The target is a pyrimidine dimer DNA glycosylase from an unclassified Caudoviricetes phage, a type of enzyme that begins the repair of ultraviolet-damaged DNA. The site considered here is a helical surface of mixed hydrophobic, amide and acidic side chains, and the binder is a nanobody of 122 residues. All structures and binding effects described below, however plausible, are computed predictions and have not been measured.

Target sequence: MTRINVVPASDLSQKELGGEWKELPRTFTLIKARVAKGQLPCDIKAPSEYVLGKGHVMFFFTRVKYLVDRYTELCNEMLNRGYKPNLEMFNDIIDDVESCIPLAWWGDYTPTASAIEMNVQRMIDNGTR

Starting nanobody sequence: QVQLVESGGGSVQAGGSLRLSCAASGSEYSIYKTGWYRQAPGKQRELVAAIYSNGTPNYADFVKGRFTISRDNAKNTVYLQMNSLKPEDTAVYYCKAFALSPGERPRVEFYWGQGTQVTVSS

Predicted structure:
Amino acid sequence: MTRINVVPASDLSQKELGGEWKELPRTFTLIKARVAKGQLPCDIKAPSEYVLGKGHVMFFFTRVKYLVDRYTELCNEMLNRGYKPNLEMFNDIIDDVESCIPLAWWGDYTPTASAIEMNVQRMIDNGTR
Amino acid sequence: QVQLVESGGGSVQAGGSLRLSCAASGSEYSIYKTGWYRQAPGKQRELVAAIYSNGTPNYADFVKGRFTISRDNAKNTVYLQMNSLKPEDTAVYYCKAFALSPGERPRVEFYWGQGTQVTVSS
């Protein structure tokens, strides 16, 4: 479903970049739904490390700083390639996330070598590399 | 790089008015949107008002009708006129700019000011 990459956005194919750009905001929607139910970061049962498949998106639910930084990186890569991302929509999404998601959810993440290797192998397996 | 300097904060009685200013420097940048956020102690930061480069304003529901955001392009300054102030408006007010860097390959960048204290007493 939603795929969050951990390789630099500059390494993504056009298809990979466009896909992640379209899908990443859905993760914010899922987090906001948990917040609206009164859940806390400690209630999230997620893998301890980056995984593909089950738990992939849930790993990021408590790492909103990474997600915001990633979404901004995607926007900037699209601009760098001469694409025309919707900057108003991008900014509105960022403002909404900053206003609606409590600071306790704003963890960061530094991709490990294992996570990067896993992400690259997935792209090879999918034939986008 | 863009630097934002807020001013106009202070103490006022309930029902009073203040005018906040956010002066931007970094003339090579295209500022797409400038906004005011506020944060009271122990509370989450929240959007107050924003203005786009085309002059279109946007307001949070809680300030509707009381605050007016405006822009003076000659001074690269955005203003927040705050009328009918209430004790619950007490917070540090931050200016935030959404900007595109200069050059052939622009980048989206966000800049924050240092904040200015607004205190509204009963």
């Amino acid at each position: 479903m939603t795929r969050i990459n951990v390789v630099p956005a500059s390494d993504l194919s056009q298809k990979e970049l466009g896909g992640e750009w379209k899908e990443l905001p859905r993760t914010f929607t899922l987090i906001k739904a948990r917040v609206a139910k009164g859940q806390l970061p400690c209630d999230i049962k997620a893998p301890s490390e980056y995984v593909l498949g089950k738990g992939h998106v849930m790993f990021f639910f408590t790492r909103v700083k990474y997600l915001v930084d990633r979404y901004t990186e995607l926007c900037n890569e699209m601009l760098n390639r001469g694409y025309k991302p919707n900057l108003e929509m991008f900014n509105d999404i960022i403002d909404d996330v900053e206003s609606c998601i409590p600071l306790a959810w704003w963890g960061d993440y530094t991709p490990t070598a294992s996570a990067i290797e896993m992400n690259v192998q997935r792209m090879i397996d999918n034939g986008t590399r | 790089q863009v630097q934002l300097v807020e001013s106009g904060g202070g103490s006022v009685q309930a029902g009073g008015s203040l005018r906040l200013s956010c002066a931007a420097s970094g003339s090579e940048y295209s500022i797409y949107k400038t906004g005011w956020y506020r944060q009271a102690p122990g509370k989450q930061r929240e959007l107050v008002a924003a203005i786009y480069s085309n002059g279109t304003p946007n307001y949070a529901d809680f300030v509707k009708g009381r605050f007016t955001i405006s822009r003076d392009n000659a001074k690269n300054t955005v203003y927040l006129q705050m009328n009918s102030l209430k004790p619950e408006d007490t917070a540090v007010y931050y200016c935030k700019a959404f900007a595109l860097s200069p050059g052939e390959r622009p980048r989206v960048e966000f800049y924050w000011g240092q904040g200015t204290q607004v205190t509204v007493s009963s």

Residues are numbered sequentially along each chain, without an antibody numbering scheme. In the starting model, the nanobody's CDR3 loop covers target Leu87, Phe90 and Asn91 and reaches Asn76 and Asn80, while nanobody Lys33 and Lys96 meet the acidic group of target Asp92, Asp95 and Glu98. Each variant alters one nanobody residue and is compared with the parent, the best design up to that point.

When arginine 107 is changed to leucine, predicted binding drops. In the parent this CDR3 arginine rests against target Asn76, but the variant cannot be placed on the target with confidence. A shorter, nonpolar side chain may be a poorer neighbour for the amide, although there are no reliable new contacts to confirm this.

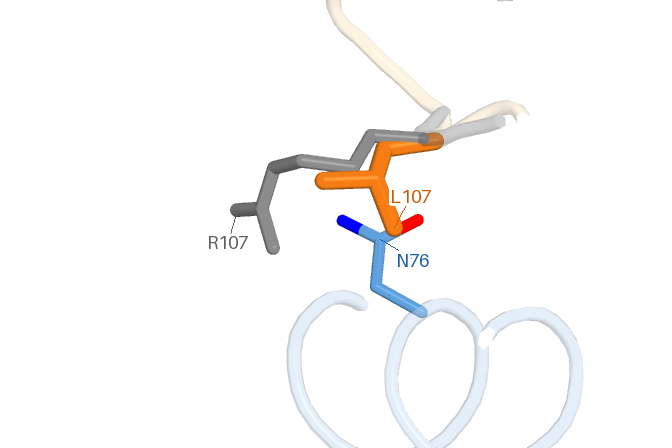
Arginine 107 to leucine beside target Asn76, with the old side chain in gray, the new one in orange and the target in blue, as in all close-ups. In every panel, a dashed line is a polar contact in that particular model; the discussion ignores those that don't recur across predictions.

The computed effect of changing proline 106 to leucine is detrimental. This CDR3 proline only grazes target Leu79, and with leucine the position of the nanobody becomes uncertain. Since proline restricts the backbone, its value may lie in shaping the loop more than in touching the target.

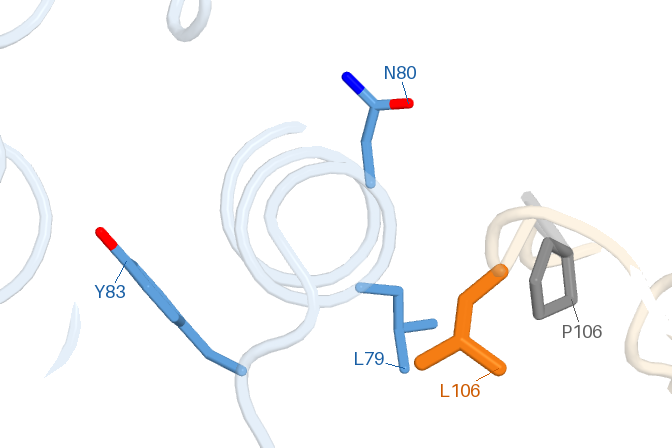
Proline 106 to leucine, laid onto the parent's pose, with target Leu79, Asn80 and Tyr83.

Modelling the change of arginine 107 to glycine suggests much poorer binding. The side chain that lay against target Asn76 is removed altogether, and no dependable arrangement of the complex emerges. The penalty exceeds that of leucine, perhaps because glycine both gives up the contact and loosens the loop.

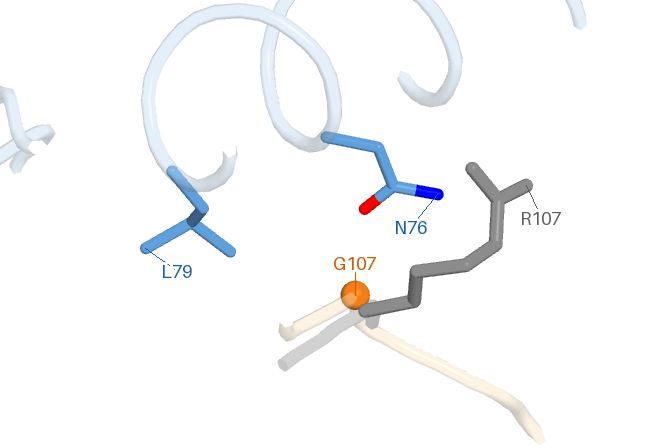
Arginine 107 to glycine, with target Asn76 and Leu79.

The predicted effect of lysine 33 to threonine is strongly negative. From CDR1, the lysine lies against target Asn91 and forms salt bridges with Asp92 and Asp95. Threonine is short and uncharged and could not reproduce those bridges, which probably explains why the variant finds no convincing placement.

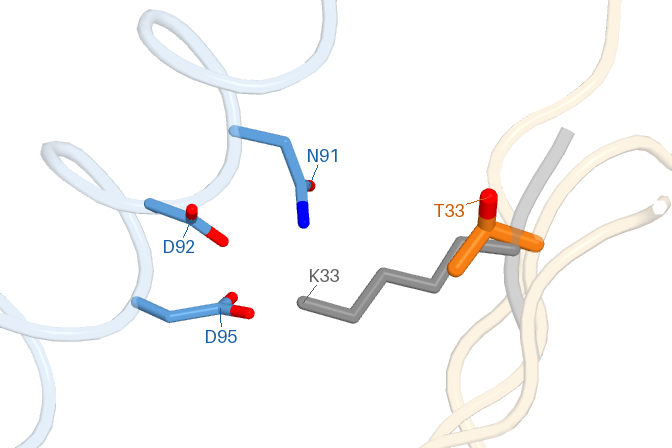
Lysine 33 to threonine, superimposed on the parent's pose, with target Asn91, Asp92 and Asp95.

With proline 106 changed to tryptophan, modelled binding falls sharply. The light touch on target Leu79 gives way to an unresolved binding mode. Both larger hydrophobic replacements thus fare worse than proline, consistent with a position that sets the loop's conformation and has little room for bulk.

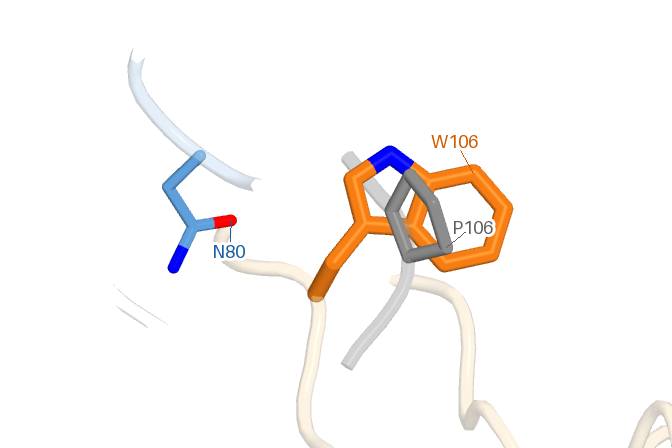
Proline 106 to tryptophan, with target Asn80.

Changing valine 108 to histidine has a highly detrimental effect on predicted binding. The valine hydrogen-bonds to target Asn76 through its backbone, whereas the variant has no trustworthy docked position. Histidine has the same backbone groups, so the likelier difficulty is fitting a larger, polar ring where this part of CDR3 approaches the target.

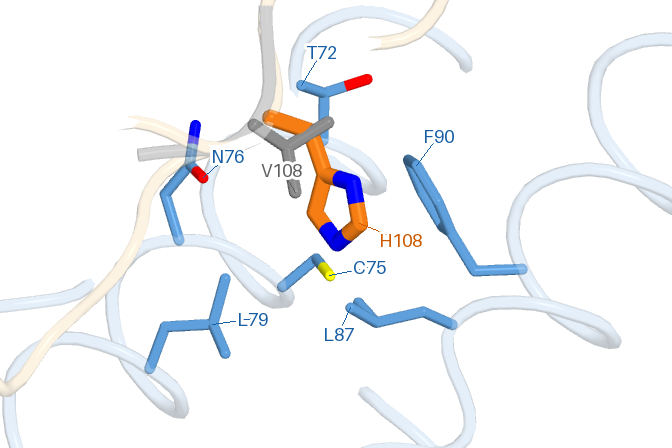
Valine 108 to histidine, laid onto the parent's pose, with target Thr72, Cys75, Asn76, Leu79, Leu87 and Phe90.

Evaluating arginine 105 to leucine suggests poorer binding. This CDR3 arginine hydrogen-bonds to both the side chain and the backbone of target Asn80. A leucine side chain can make neither bond, and the modelled complex is again uncertain, so polar anchoring at this edge of the site appears to matter. The starting design remains the parent.

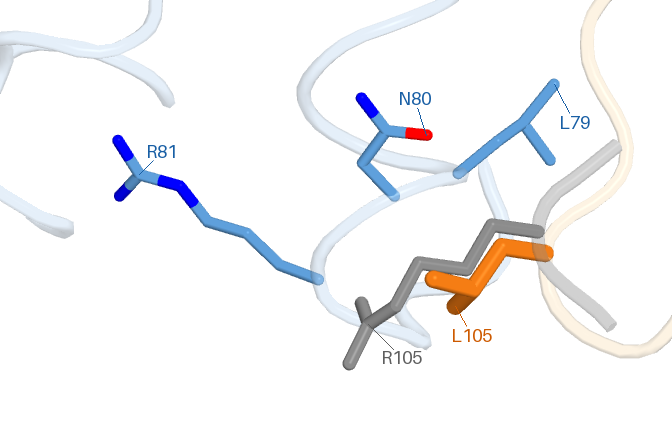
Arginine 105 to leucine, with target Leu79, Asn80 and Arg81.

The effect of glutamate 109 to glycine on predicted binding is positive. Neither residue makes a persistent contact with the target from this CDR3 position, and the differences arise elsewhere. Nanobody Val108 now packs against target Cys75 and Phe90, and Tyr52 of CDR2 against Asp92, while Lys33 loses its packing on Asn91. Glycine may let the loop settle closer, and removing a negative charge may also help near an acidic surface; this variant cannot separate the two explanations. Gly109 is carried forward.

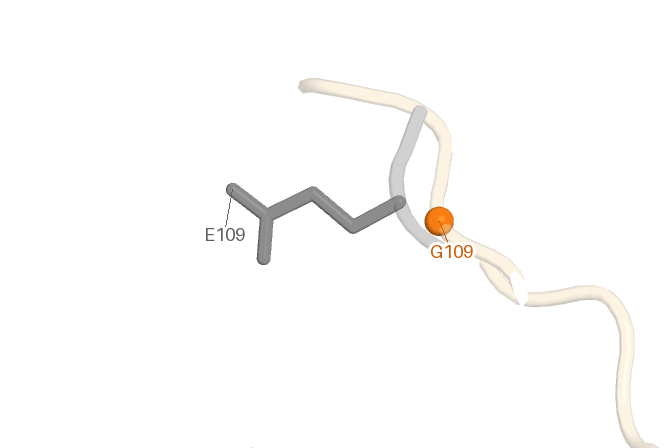
Glutamate 109 to glycine, with no target residue close enough to be drawn.

When arginine 107 is changed to leucine in this new parent, computed binding drops. This time the complex is interpretable, and leucine lies against target Asn76 just as arginine does. However, framework Gln44 loses a hydrogen bond to the backbone of target Leu103, and nanobody Tyr52 loses its packing on Asp92. The local contact does not explain the decline, though all the replacements at position 107 remove a positive charge that may suit this target.

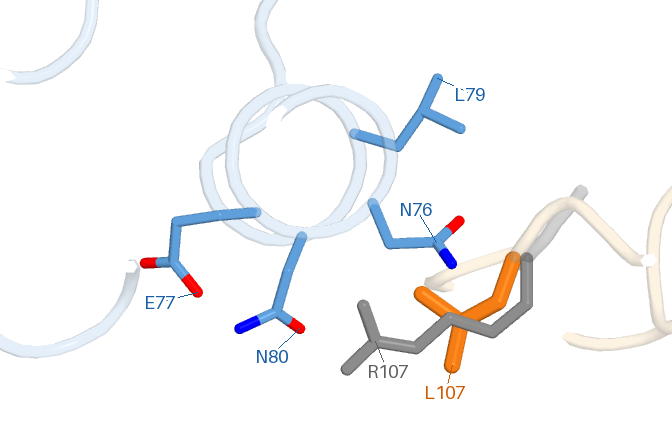
Arginine 107 to leucine, with target Asn76, Glu77, Leu79 and Asn80.

Changing phenylalanine 98 to methionine is predicted to be detrimental. The CDR3 ring spans target Leu87, Phe90 and Asn91, while methionine keeps Phe90 and Asn91 but lets go of Leu87. Nanobody Tyr32 gains packing and a backbone hydrogen bond at target Glu88, and Lys33 returns to Asn91, but the contacts of Gln44 with Leu103, Tyr52 with Asp92 and Val108 with Cys75 are lost. A broad, rigid ring seems to cover this largely hydrophobic patch better than a flexible chain.

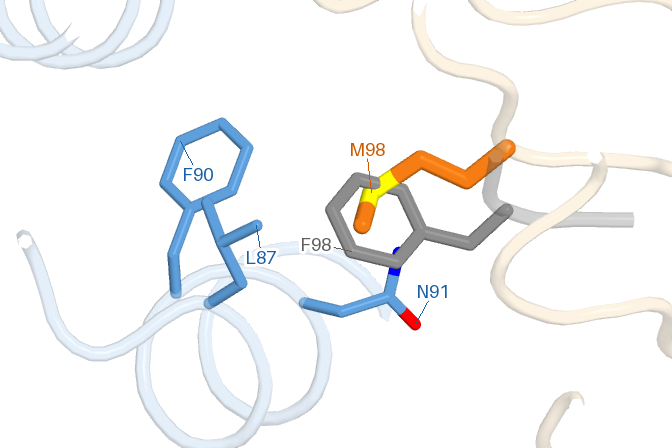
Phenylalanine 98 to methionine, with target Leu87, Phe90 and Asn91.

Modelling lysine 33 to arginine suggests poorer binding. Arginine preserves the salt bridges to target Asp92 and Asp95 and adds packing on Asn91. Elsewhere, nanobody Gln44 loses hold of target Pro102 and Leu103, and Tyr52 no longer packs on Asp92. Taken with the threonine variant, this implies that charge is valuable here but not sufficient, and that the bulkier guanidinium group may disturb the surrounding fit.

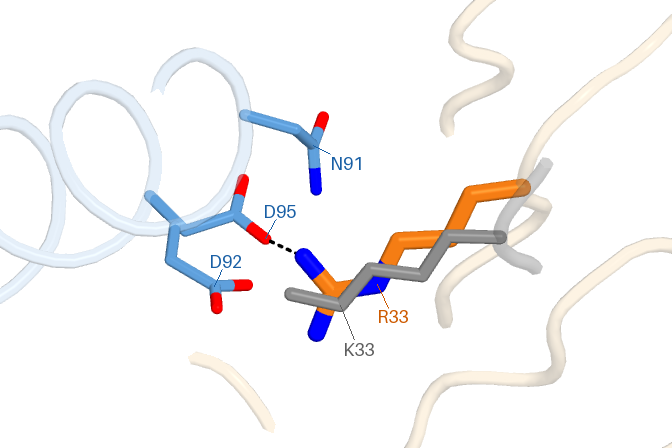
Lysine 33 to arginine, with target Asn91, Asp92 and Asp95.

The computed effect of tyrosine 32 to tryptophan is negative. Both aromatic side chains rest on target Leu87 from CDR1, so the larger ring acquires no new partner, and nanobody Tyr52 loses its packing on Asp92. Extra aromatic surface apparently offers no advantage here, and the parent is retained.

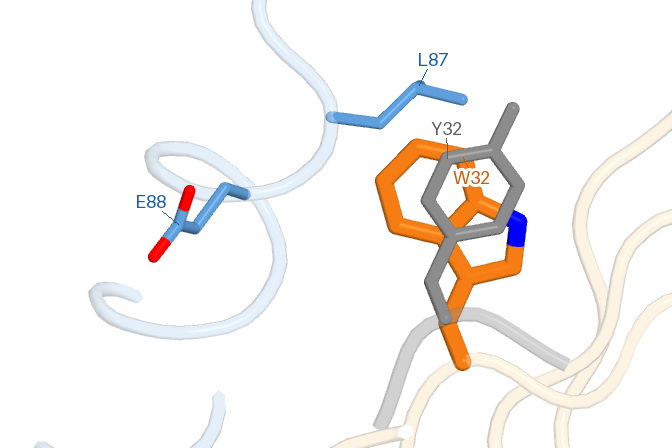
Tyrosine 32 to tryptophan, with target Leu87 and Glu88.

With tyrosine 32 changed to arginine, predicted binding rises substantially. Arginine only brushes target Leu87, where tyrosine packed against it. The backbone of framework Leu47 gains a hydrogen bond to target Ser99, while Gln44 loses its contacts with Pro102 and Leu103. These contacts hardly account for so large a gain. Attraction to the nearby target Glu88 is a reasonable inference, and would fit the lack of benefit from neutral tryptophan, although no salt bridge is seen in this model. Arg32 joins Gly109 in the parent.

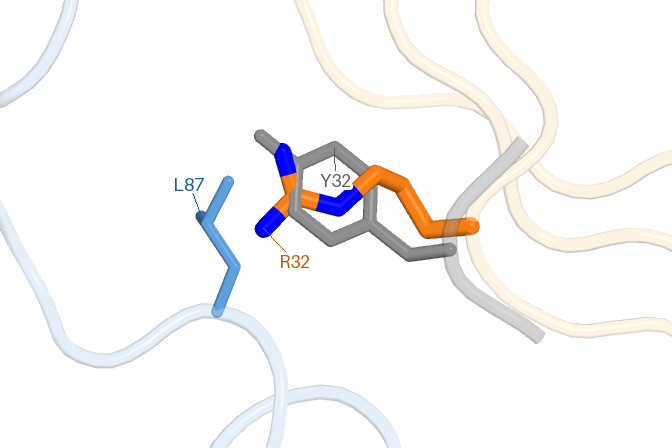
Tyrosine 32 to arginine, with target Leu87.

Changing phenylalanine 110 to arginine has a favorable effect on modelled binding. In the parent, this CDR3 ring lies against target Phe90 and Ile94. Arginine gives up Phe90 but keeps Ile94, hydrogen-bonds to Asn91 and forms salt bridges with Asp95 and Glu98. It appears suited to this boundary, since its aliphatic stem can cover a hydrophobic residue while its charged tip reaches the acids. The gain comes despite the loss of framework hydrogen bonds from Tyr37 to target Asp95 and from Leu47 to Ser99. Arg110 is carried forward.

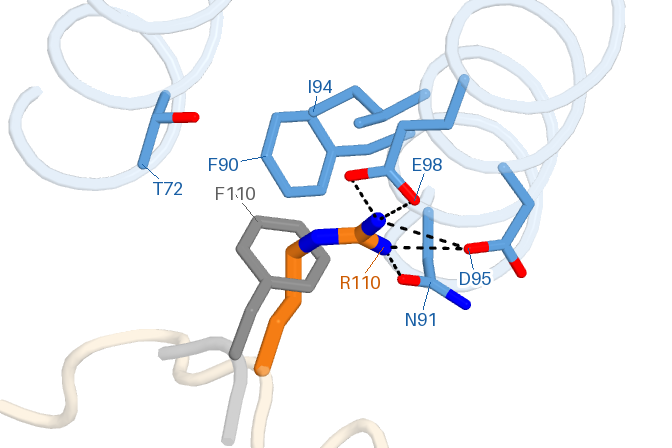
Phenylalanine 110 to arginine, with target Thr72, Phe90, Asn91, Ile94, Asp95 and Glu98.

Evaluating lysine 96 to glutamine suggests poorer binding. The lysine, at the base of CDR3, forms salt bridges with target Asp95 and Glu98, whereas neutral glutamine makes only marginal contact with Asp95. Nanobody Tyr37 regains its hydrogen bond to Asp95 and Gln44 bonds to the backbone of target Glu98 and Ile101, while Tyr52 loses its packing on Asp92. The framework bonds apparently cannot make up for the missing charge, even with Arg110 engaging the same acids.

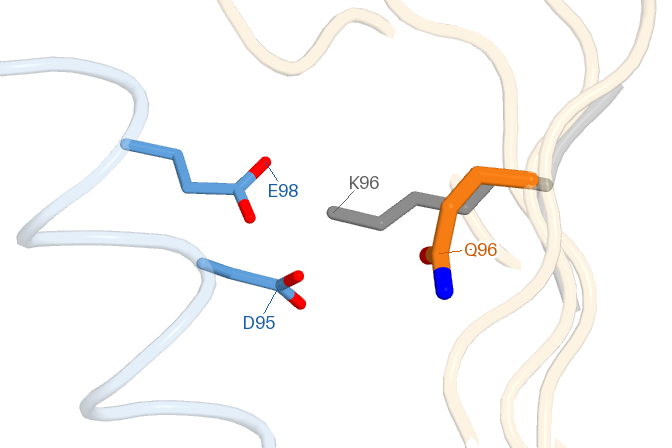
Lysine 96 to glutamine, with target Asp95 and Glu98.

The predicted effect of arginine 110 to histidine is strongly negative. Histidine retains the hydrogen bond to target Asn91 and the packing on Ile94, but loses the salt bridges to Asp95 and Glu98. Nanobody Tyr37, Gln44 and Tyr52 shift their contacts just as in the glutamine variant. Because histidine is shorter and mostly uncharged at neutral pH, the comparison points to charge and reach as the main contribution of Arg110, which stays in place.

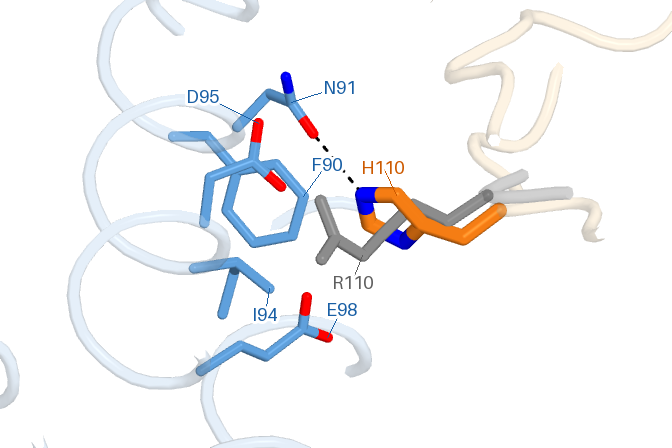
Arginine 110 to histidine, with target Phe90, Asn91, Ile94, Asp95 and Glu98.

The best design overall combines glutamate 109 to glycine, tyrosine 32 to arginine and phenylalanine 110 to arginine. It is predicted to bind far better than the starting nanobody, and its interface is modelled with confidence. In this complex nanobody Arg32 both packs on target Leu87 and forms a salt bridge with Glu88, supporting the electrostatic reading of that change.

Final nanobody sequence: QVQLVESGGGSVQAGGSLRLSCAASGSEYSIRKTGWYRQAPGKQRELVAAIYSNGTPNYADFVKGRFTISRDNAKNTVYLQMNSLKPEDTAVYYCKAFALSPGERPRVGRYWGQGTQVTVSS

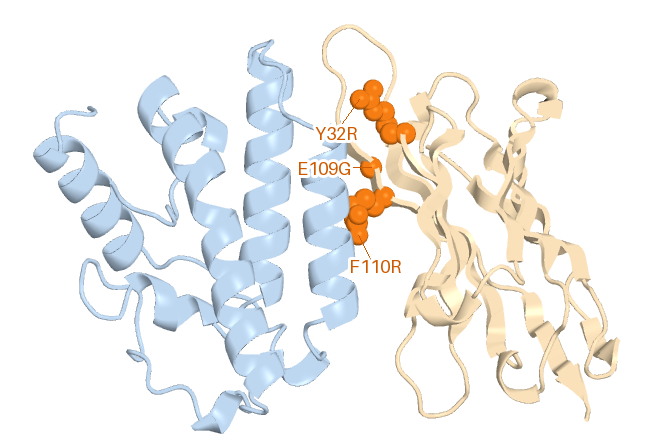
The whole final complex, with the target in pale blue, the nanobody in pale orange and the side chains that differ from the start as orange spheres.

Taken together, the predictions favor a binder that meets the target's acidic residues with long, positively charged side chains: Arg32 at Glu88, Lys33 at Asp92 and Asp95, and Lys96 and Arg110 at Asp95 and Glu98. They also favor an aromatic Phe98 over target Leu87, Phe90 and Asn91, supported by nanobody Leu100 on Leu87 and Tyr52 on Glu88 and Asp92, although those two positions remain untested. Along the rest of CDR3, the preference is for Arg105 hydrogen-bonding to target Asn80, Arg107 and a compact Val108 at Asn76, proline at 106, and glycine over glutamate at 109. The changes to avoid, on these predictions, are removing positive charge from the interface, adding bulk at positions 106 and 108, and assuming that a similar side chain will serve as well, since arginine at 33, tryptophan at 32 and methionine at 98 all fall short of the residues they replace.